# Side-chain swaps in a minibinder against UPF0102 protein D6702_04340

The binder covers a strand near the target's C-terminus, along with parts of the neighbouring helices and loops. The target is UPF0102 protein D6702_04340 from a Planctomycetota bacterium, possibly a single domain of it, and the binder is an 89-residue miniprotein. All structures and binding outcomes here are computed, not measured.

Target sequence: MRDPRSGRRAEAFVARWLADTGWRLLARNLRTPYGEIDLLAVDPGGELVVVEVKARHPLSWLREEDALRPRQRARLGRALEWAAARRRWQGAMRVDLAAVELEGGRPRALAWFEDVETPAE

Starting binder: MKLSKLGKELVDFIEKNKGGFIVSRNPPKYTAEDIEELKKDVEQMEDEKVREKLLKLLEEAKEKGNNYFVQMVAAPVAIKLYRMVKKNQ

This is the structural model for those sequences.
């Protein structure tokens, strides 16, 4: 069972990282008809990005269950399209995965996966 | 500890990116020689469980090719090396 505080700390860590690296954060925990978007942001190159945040301890970094499942990727893609439409977004868009490594419940490192591909099912 | 050239480059990359290791859509290619350099860095790790797991992943990377290495191996190796360097500061 995941500690809810770990998820909140991981999202806050990613949000600070976005600010530090030149992203523009548009929304956190955005509710959509297709579920919740953890972070919605524009990257430094001007692309609209849905960021799914996952908190990880060191030994679970490489587990297959840590990849986005096809249903979750599809949900996030629909949520992204919905958010883009509401903002009248005409540019490029993608879904990224931010894996935050925790030690003792505290974020220590970040692995960022651009344009995550999920196996088709 | 003394890191290989590649190991130091990976640690510097994380530091430059404010603690993030970025797996881009078009990752660089790593050679078998690169993998052997990283094995030498990983062999210096004190935690036996971490060392054994990462050495296994590096060996698997030789069989599965560059996309597997970048997505499944480079990030955890780089992050563990980064944390080792930070602990020794």
């Amino acid at each position: 069972m995941r500690d809810p505080r770990s998820g909140r700390r991981a999202e806050a860590f990613v949000a600070r990282w976005l600010a530090d690296t030149g992203w523009r954060l548009l929304a956190r925990n955005l509710r959509t008809p297709y579920g919740e978007i953890d972070l919605l942001a524009v990257d430094p190159g001007g692309e609209l990005v849905v960021v799914e945040v996952k908190a990880r301890h060191p030994l679970s970094w490489l587990r297959e269950e840590d990849a986005l499942r096809p249903r979750q990727r599809a949900r996030l893609g629909r949520a992204l399209e919905w958010a883009a439409a509401r903002r009248r977004w005409q540019g490029a868009m993608r879904v990224d995965l931010a894996a935050v490594e925790l030690e003792g419940g505290r974020p220590r490192a970040l692995a960022w996966f651009e344009d995550v591909e999920t196996p088709a099912e | 500890m003394k890191l290989s050239k590649l190991g130091k480059e990976l640690v510097d990359f994380i530091e430059k990116n404010k603690g993030g290791f970025i797996v881009s859509r078009n990752p660089p290619k790593y050679t078998a020689e690169d993998i052997e350099e990283l094995k030498k860095d990983v062999e210096q790790m004190e935690d036996e469980k971490v060392r054994e797991k990462l050495l296994k992943l590096l060996e698997e990377a030789k069989e599965k090719g560059n996309n597997y290495f970048v997505q499944m191996v480079a990030a955890p190796v780089a992050i563990k090396l980064y944390r080792m360097v930070k602990k020794n500061q």

Each candidate carries one or more swaps in the binder and is compared with the reference, the best design so far. The starting binder is the first reference.

## 1. V23L

Binder V23, in the first strand, pairs its backbone with target W112 and E114 and rests against F113. Is V23L predicted to improve binding?

Result: No, a large regression. The candidate cannot be placed reliably on the target. Leucine reaches farther and favors strands less than valine, which may disturb the pairing.

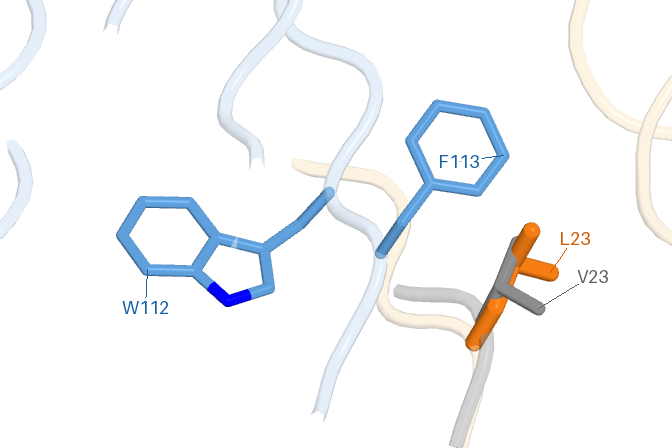
V23L beside target W112 and F113, with the old side chain gray, the new one orange and target residues blue. Each close-up shows one of several predicted models, with close polar atoms joined by dashes; only those that persist from model to model count as bonds in the text.

## 2. K53A+M72L

Binder K53, in the third helix, grazes target L59 and L62, while M72, in the fourth, grazes L62. What is the expected binding outcome of K53A+M72L?

Result: Probably unchanged binding, so neither swap is kept. A53 sits against target L62, and L72 brushes R63. The old contacts may be too slight to matter in this pose, or the swaps may offset each other.

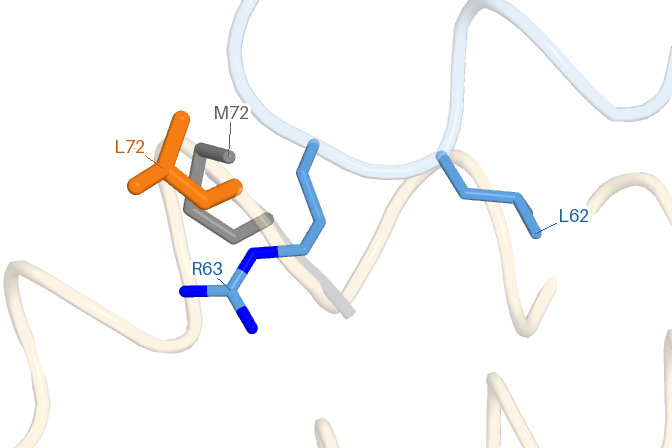
M72L with target L62 and R63.

## 3. A75Y

Binder A75, in the fourth helix, lightly contacts target A111. Is A75Y predicted to reduce affinity for the target?

Result: Yes, affinity seems to decrease sharply. No dependable complex emerges. A light contact need not mean spare room, and tyrosine probably overfills the space beside the target strand.

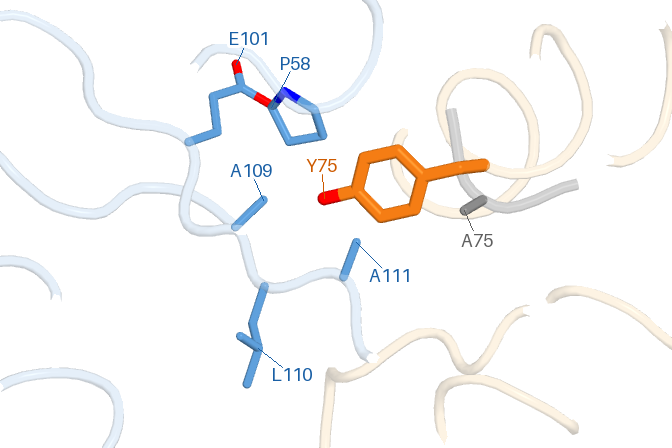
A75Y with target P58, E101 and A109 to A111.

## 4. A75F

Phenylalanine now replaces the same binder alanine, at the edge of target A111. Does A75F represent an improvement in modelled binding?

Result: No, a severe regression. The binding arrangement is again uncertain. Omitting tyrosine's hydroxyl does not help, which points to the bulk of the ring.

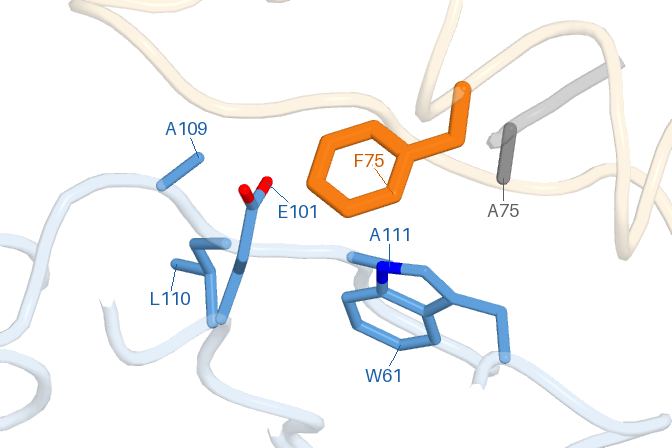
A75F with target W61, E101 and A109 to A111.

## 5. I79M

Binder I79, a turn farther along the fourth helix, nestles against target W61, A109 and A111. What is the expected effect of I79M on binding?

Result: Probably diminished binding. M79 keeps those partners and adds target L110, while binder L54 gains target L62 and binder A75 gains target F113. The added contacts do not explain the decline; perhaps flexible methionine fits less firmly than branched isoleucine.

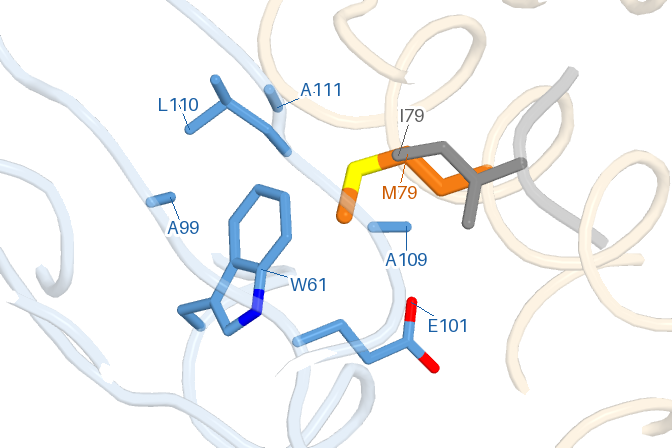
I79M with target W61, A99, E101 and A109 to A111.

## 6. G19Y

Binder G19, in the loop before the first strand, shares a backbone hydrogen bond with target L110. Does G19Y reduce predicted affinity?

Result: Yes, affinity seems to decrease. Y19 retains the bond but adds no contact, and binder I79 loses target A111. The loop may need glycine's backbone freedom to seat the binder well.

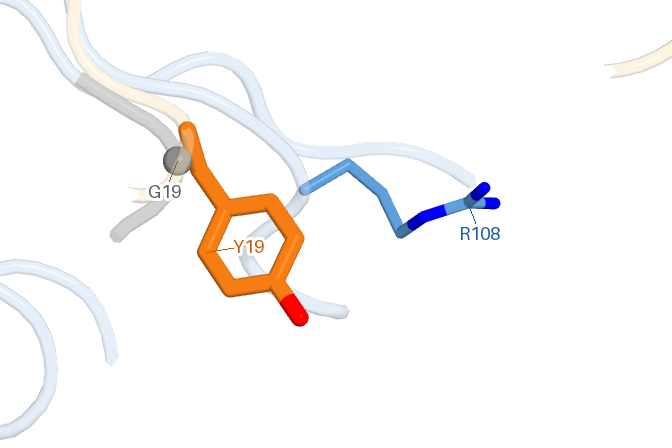
G19Y with target R108.

## 7. F21V

Binder F21, in the first strand, hydrogen-bonds backbone to backbone with target L110 and W112. Is F21V expected to improve binding?

Result: No, a major regression. The model finds no convincing placement. Valine could make the same backbone bonds, so the contacts leave this unexplained. The ring may support the binder's own fold.

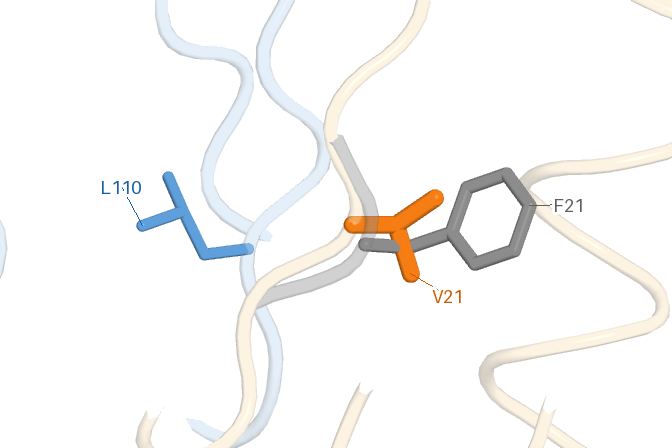
F21V with target L110.

## 8. I79Y

Tyrosine replaces binder I79, which lies against target W61, A109 and A111. What binding outcome is predicted for I79Y?

Result: Probably greatly diminished binding. The candidate has no well-defined position on the target. A rigid ring is likely too large for a site that tolerates methionine only at a cost.

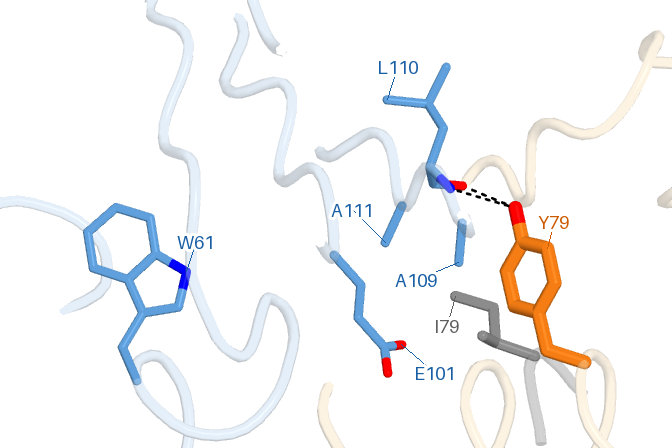
I79Y with target W61, E101 and A109 to A111.

## 9. N17T

Binder N17, at the end of the first helix, makes a backbone hydrogen bond to target W17. Is N17T expected to reduce affinity?

Result: Yes, affinity seems to fall steeply. The modelled complex is unreliable. Threonine branches next to the backbone and may resist the conformation that asparagine adopts at this helix end.

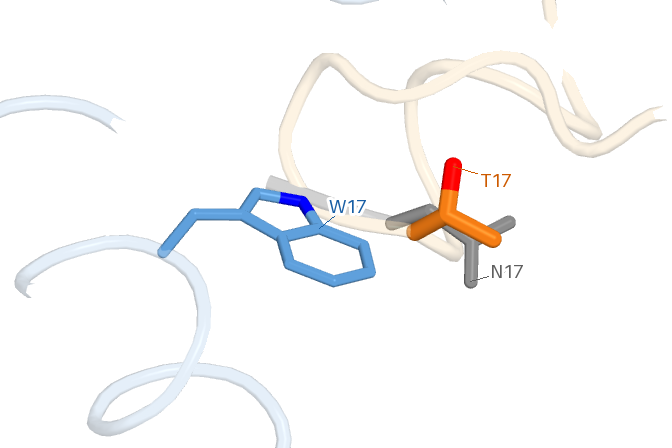
N17T with target W17.

## 10. N17V

Valine replaces binder N17, the residue whose backbone bonds to target W17. Does N17V improve predicted binding?

Result: No, a large regression. No trustworthy arrangement appears. Valine is nonpolar and threonine polar, so their shared branching, or simply the loss of asparagine, is the likelier cause.

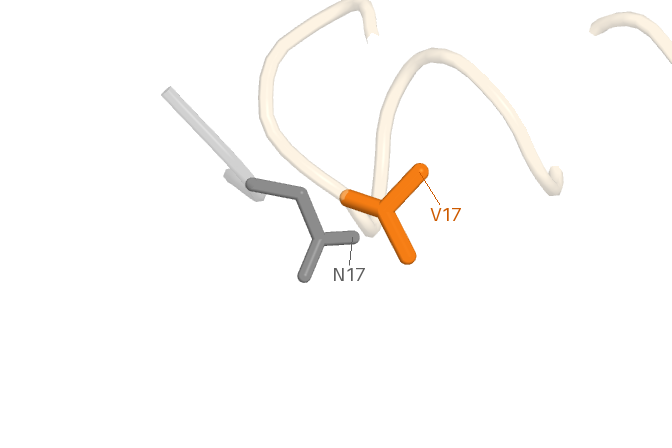
N17V, with no target residue near enough to be drawn.

## 11. K18R

Binder K18, in the loop after the first helix, leans on target T21. What is the expected binding outcome of K18R?

Result: Probably much weaker binding. The binder's placement becomes doubtful even though the charge is preserved. The light original contact offers no clear explanation, although arginine's broader tip may fit poorly beside the target helix.

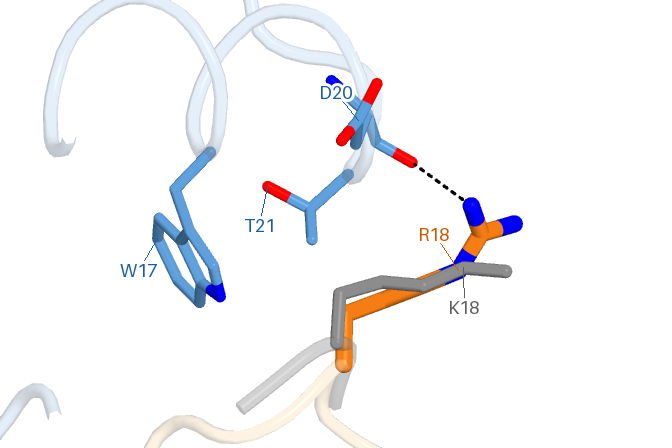
K18R with target W17, D20 and T21.

## 12. I79P

Proline replaces binder I79 in its site among target W61, A109 and A111. Does I79P lower the binder's modelled affinity?

Result: Yes, affinity seems to decrease. P79 only skims target A109. Proline probably leaves the site underfilled and may strain the helix. Isoleucine appears to fit better than the smaller, longer and bulkier alternatives tried.

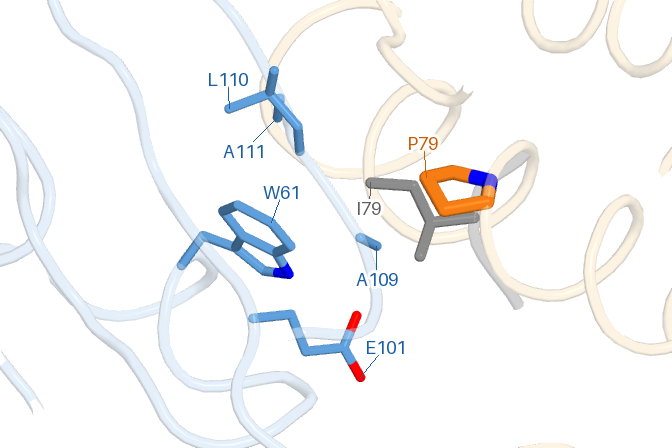
I79P with target W61, E101 and A109 to A111.

## 13. V23I+Q71L

Binder V23 pairs with target W112 and E114 and contacts F113, which binder Q71 grazes from the fourth helix. Is V23I+Q71L a predicted improvement in binding?

Result: No, a severe regression. The complex cannot be modelled with confidence. The swaps may crowd target F113 from both sides, but their effects cannot be separated.

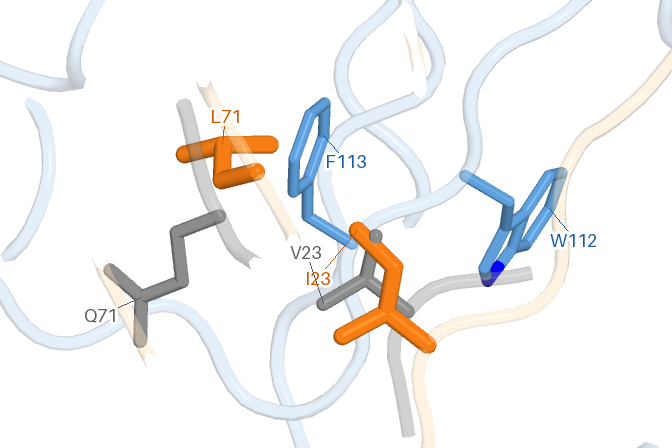
V23I+Q71L, overlaid on the reference's pose, with target W112 and F113.

## 14. R25H+A75L

Binder R25, in the loop after the first strand, forms salt bridges with target E47 and E114, lies against E114 and D115, and sits near the like-charged R94. Binder A75 brushes target A111. What is the expected binding outcome of R25H+A75L?

Result: Probably greatly diminished binding. No credible placement is found. Histidine lacks arginine's reach and dependable charge, while leucine adds bulk at position 75. Either could be responsible.

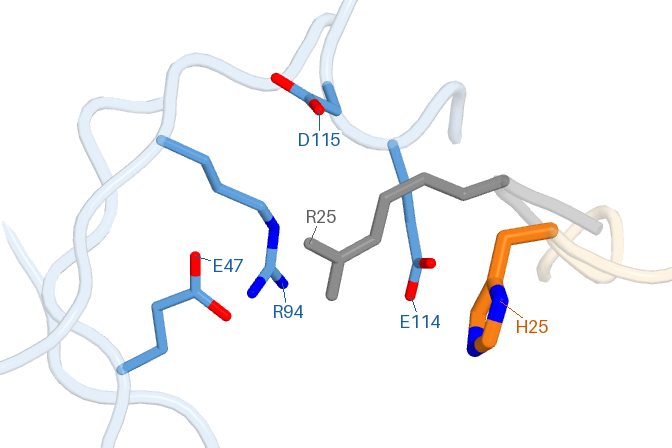
R25H, overlaid on the reference's pose, with target E47, R94, E114 and D115.

## 15. R25Y+A75P

Binder R25 again gives up its place among target E47, E114 and D115, and binder A75 its light contact with target A111. Is R25Y+A75P predicted to reduce affinity?

Result: Yes, affinity seems to decrease greatly. The docking is again uncertain. Tyrosine cannot form arginine's salt bridges, and proline may distort the fourth helix, so neither swap can be singled out.

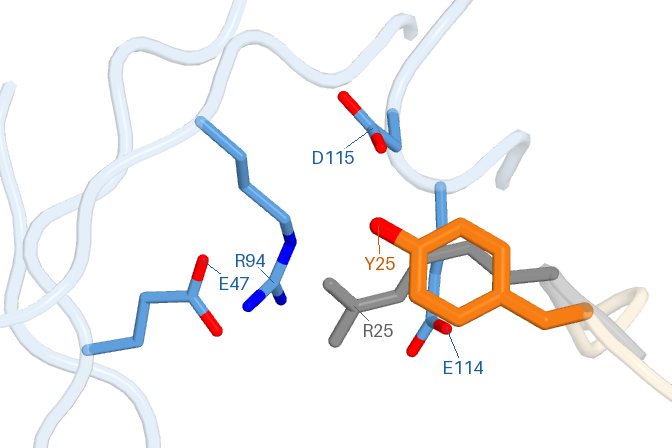
R25Y, overlaid on the reference's pose, with target E47, R94, E114 and D115.

## 16. P76G

Binder P76, within the fourth helix, just reaches target L62. Does P76G represent an improvement in predicted binding?

Result: Yes, a large improvement, and this candidate becomes the reference. G76 lightly contacts target L59, W61 and L62, and binder L54 settles against target L59. Binder R25 gains hydrogen bonds to the backbone of target D115 and V116, leaving behind both its salt bridge with E47 and the like-charged R94. Removing the proline ring probably lets the helix sit closer, with adjustments across the interface.

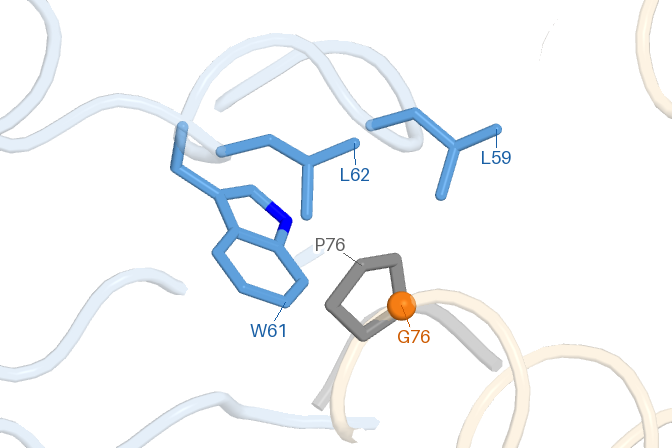
P76G with target L59, W61 and L62.

## 17. M72K

In the reference, which now carries P76G, binder M72 lies against target L62, R63, E64 and F113. What is the expected binding outcome of M72K?

Result: Probably improved binding, and the swap joins the reference. K72 stays against target L62 and F113 and hydrogen-bonds to the backbone of L62. Lysine plausibly suits this spot because it combines a nonpolar stem with a polar tip, which methionine and leucine lack.

Elsewhere, binder R25, I79 and Y82 gain contact with target E114, E101 and A109, respectively. Binder I22 loses target W17 and W112, and binder V23 loses its backbone bond with target E114.

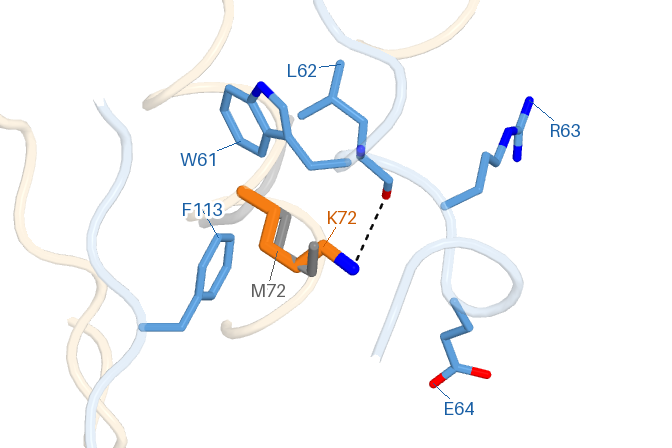
M72K with target W61 to E64 and F113.

## 18. G20A+R83L

Binder G20, in the first strand, grazes target W17 and L110. Binder R83, in the fourth helix, lies against target E103 and R108, forming a salt bridge with the former while sharing the latter's charge. Does G20A+R83L reduce predicted affinity?

Result: No, affinity seems to increase, and both swaps enter the reference. A20 fits against target W17 and L110, and L83 against R108. Binder K18 gains target D20, and binder I22 regains target W17 and W112, although binder K72 loses its hydrogen bond.

The new methyl group may fill a small gap, and leucine may relieve repulsion enough to repay the lost salt bridge. Neither swap is tested alone, so the credit belongs to the pair.

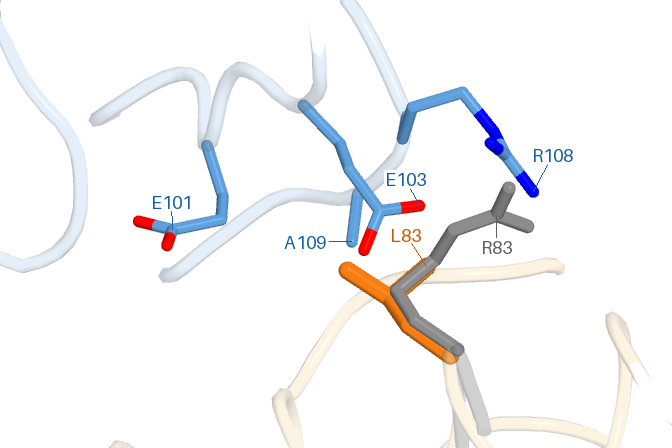
R83L with target E101, E103, R108 and A109.

## 19. V23I+A75E

Binder V23 now pairs with target W112 and E114 and rests against W112 and F113, while binder A75 contacts target W61. Is V23I+A75E predicted to improve binding?

Result: No, a regression, and the reference stands. I23 keeps the backbone bonds and target F113 but no longer rests against W112. E75 forms a salt bridge with target R56 and meets A111. Binder I79 loses target W61, and binder K80 loses target L59. Glutamate may push the helix out of its close fit, though V23I could also contribute.

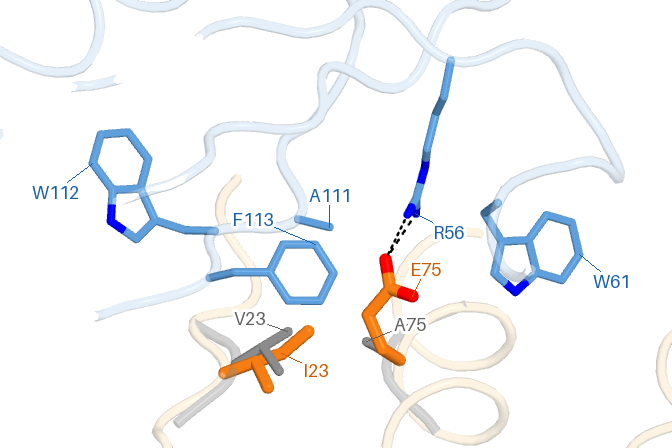
V23I+A75E with target R56, W61 and A111 to F113.

## The best design

The best design is candidate 18, which carries G20A+M72K+P76G+R83L. Its complex is modelled with confidence, and it is predicted to bind far better than the starting binder.

Final binder: MKLSKLGKELVDFIEKNKGAFIVSRNPPKYTAEDIEELKKDVEQMEDEKVREKLLKLLEEAKEKGNNYFVQKVAAGVAIKLYLMVKKNQ

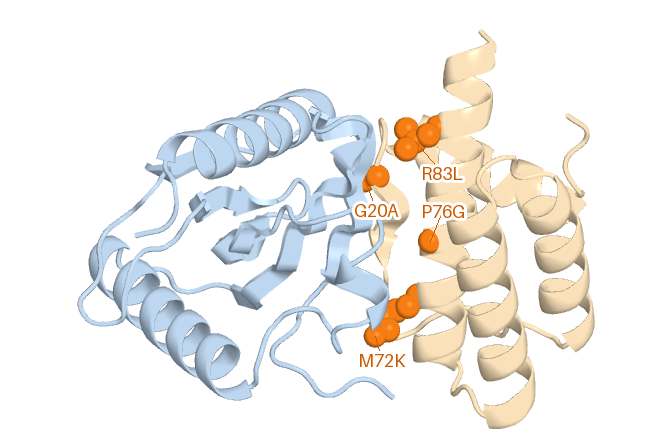
The whole final complex, with the target pale blue, the binder pale orange and side chains that differ from the start as orange spheres.

## What this target wants

The predictions favor a binder that pairs its backbone with the target strand from L110 to E114, through binder G19, F21 and V23. They favor retaining N17, K18, G19, F21 and V23 as they are, since even conservative swaps in this stretch can be costly. Binder A20 and I22 supply nonpolar contact with target W17. Arginine suits binder position 25, where it bonds to the target backbone from E114 to T118, although its replacements are only tested alongside other swaps.

Along the binder's fourth helix, the predictions favor a close fit: alanine at 75 and glycine at 76 near target W61, and isoleucine at 79 against target W61, E101 and A111. Lysine is favored at 72 beside target F113, and binder K80 supplies a salt bridge to target E101. Leucine at 83, beside target R108, is favored in combination with alanine at 20.

The predictions argue against aromatic bulk at binder positions 19, 75 and 79, proline at 76 or 79, and threonine or valine at 17. An extra contact or salt bridge does not ensure better predicted binding; the models seem to reward side chains that let strand and helix settle onto the target together.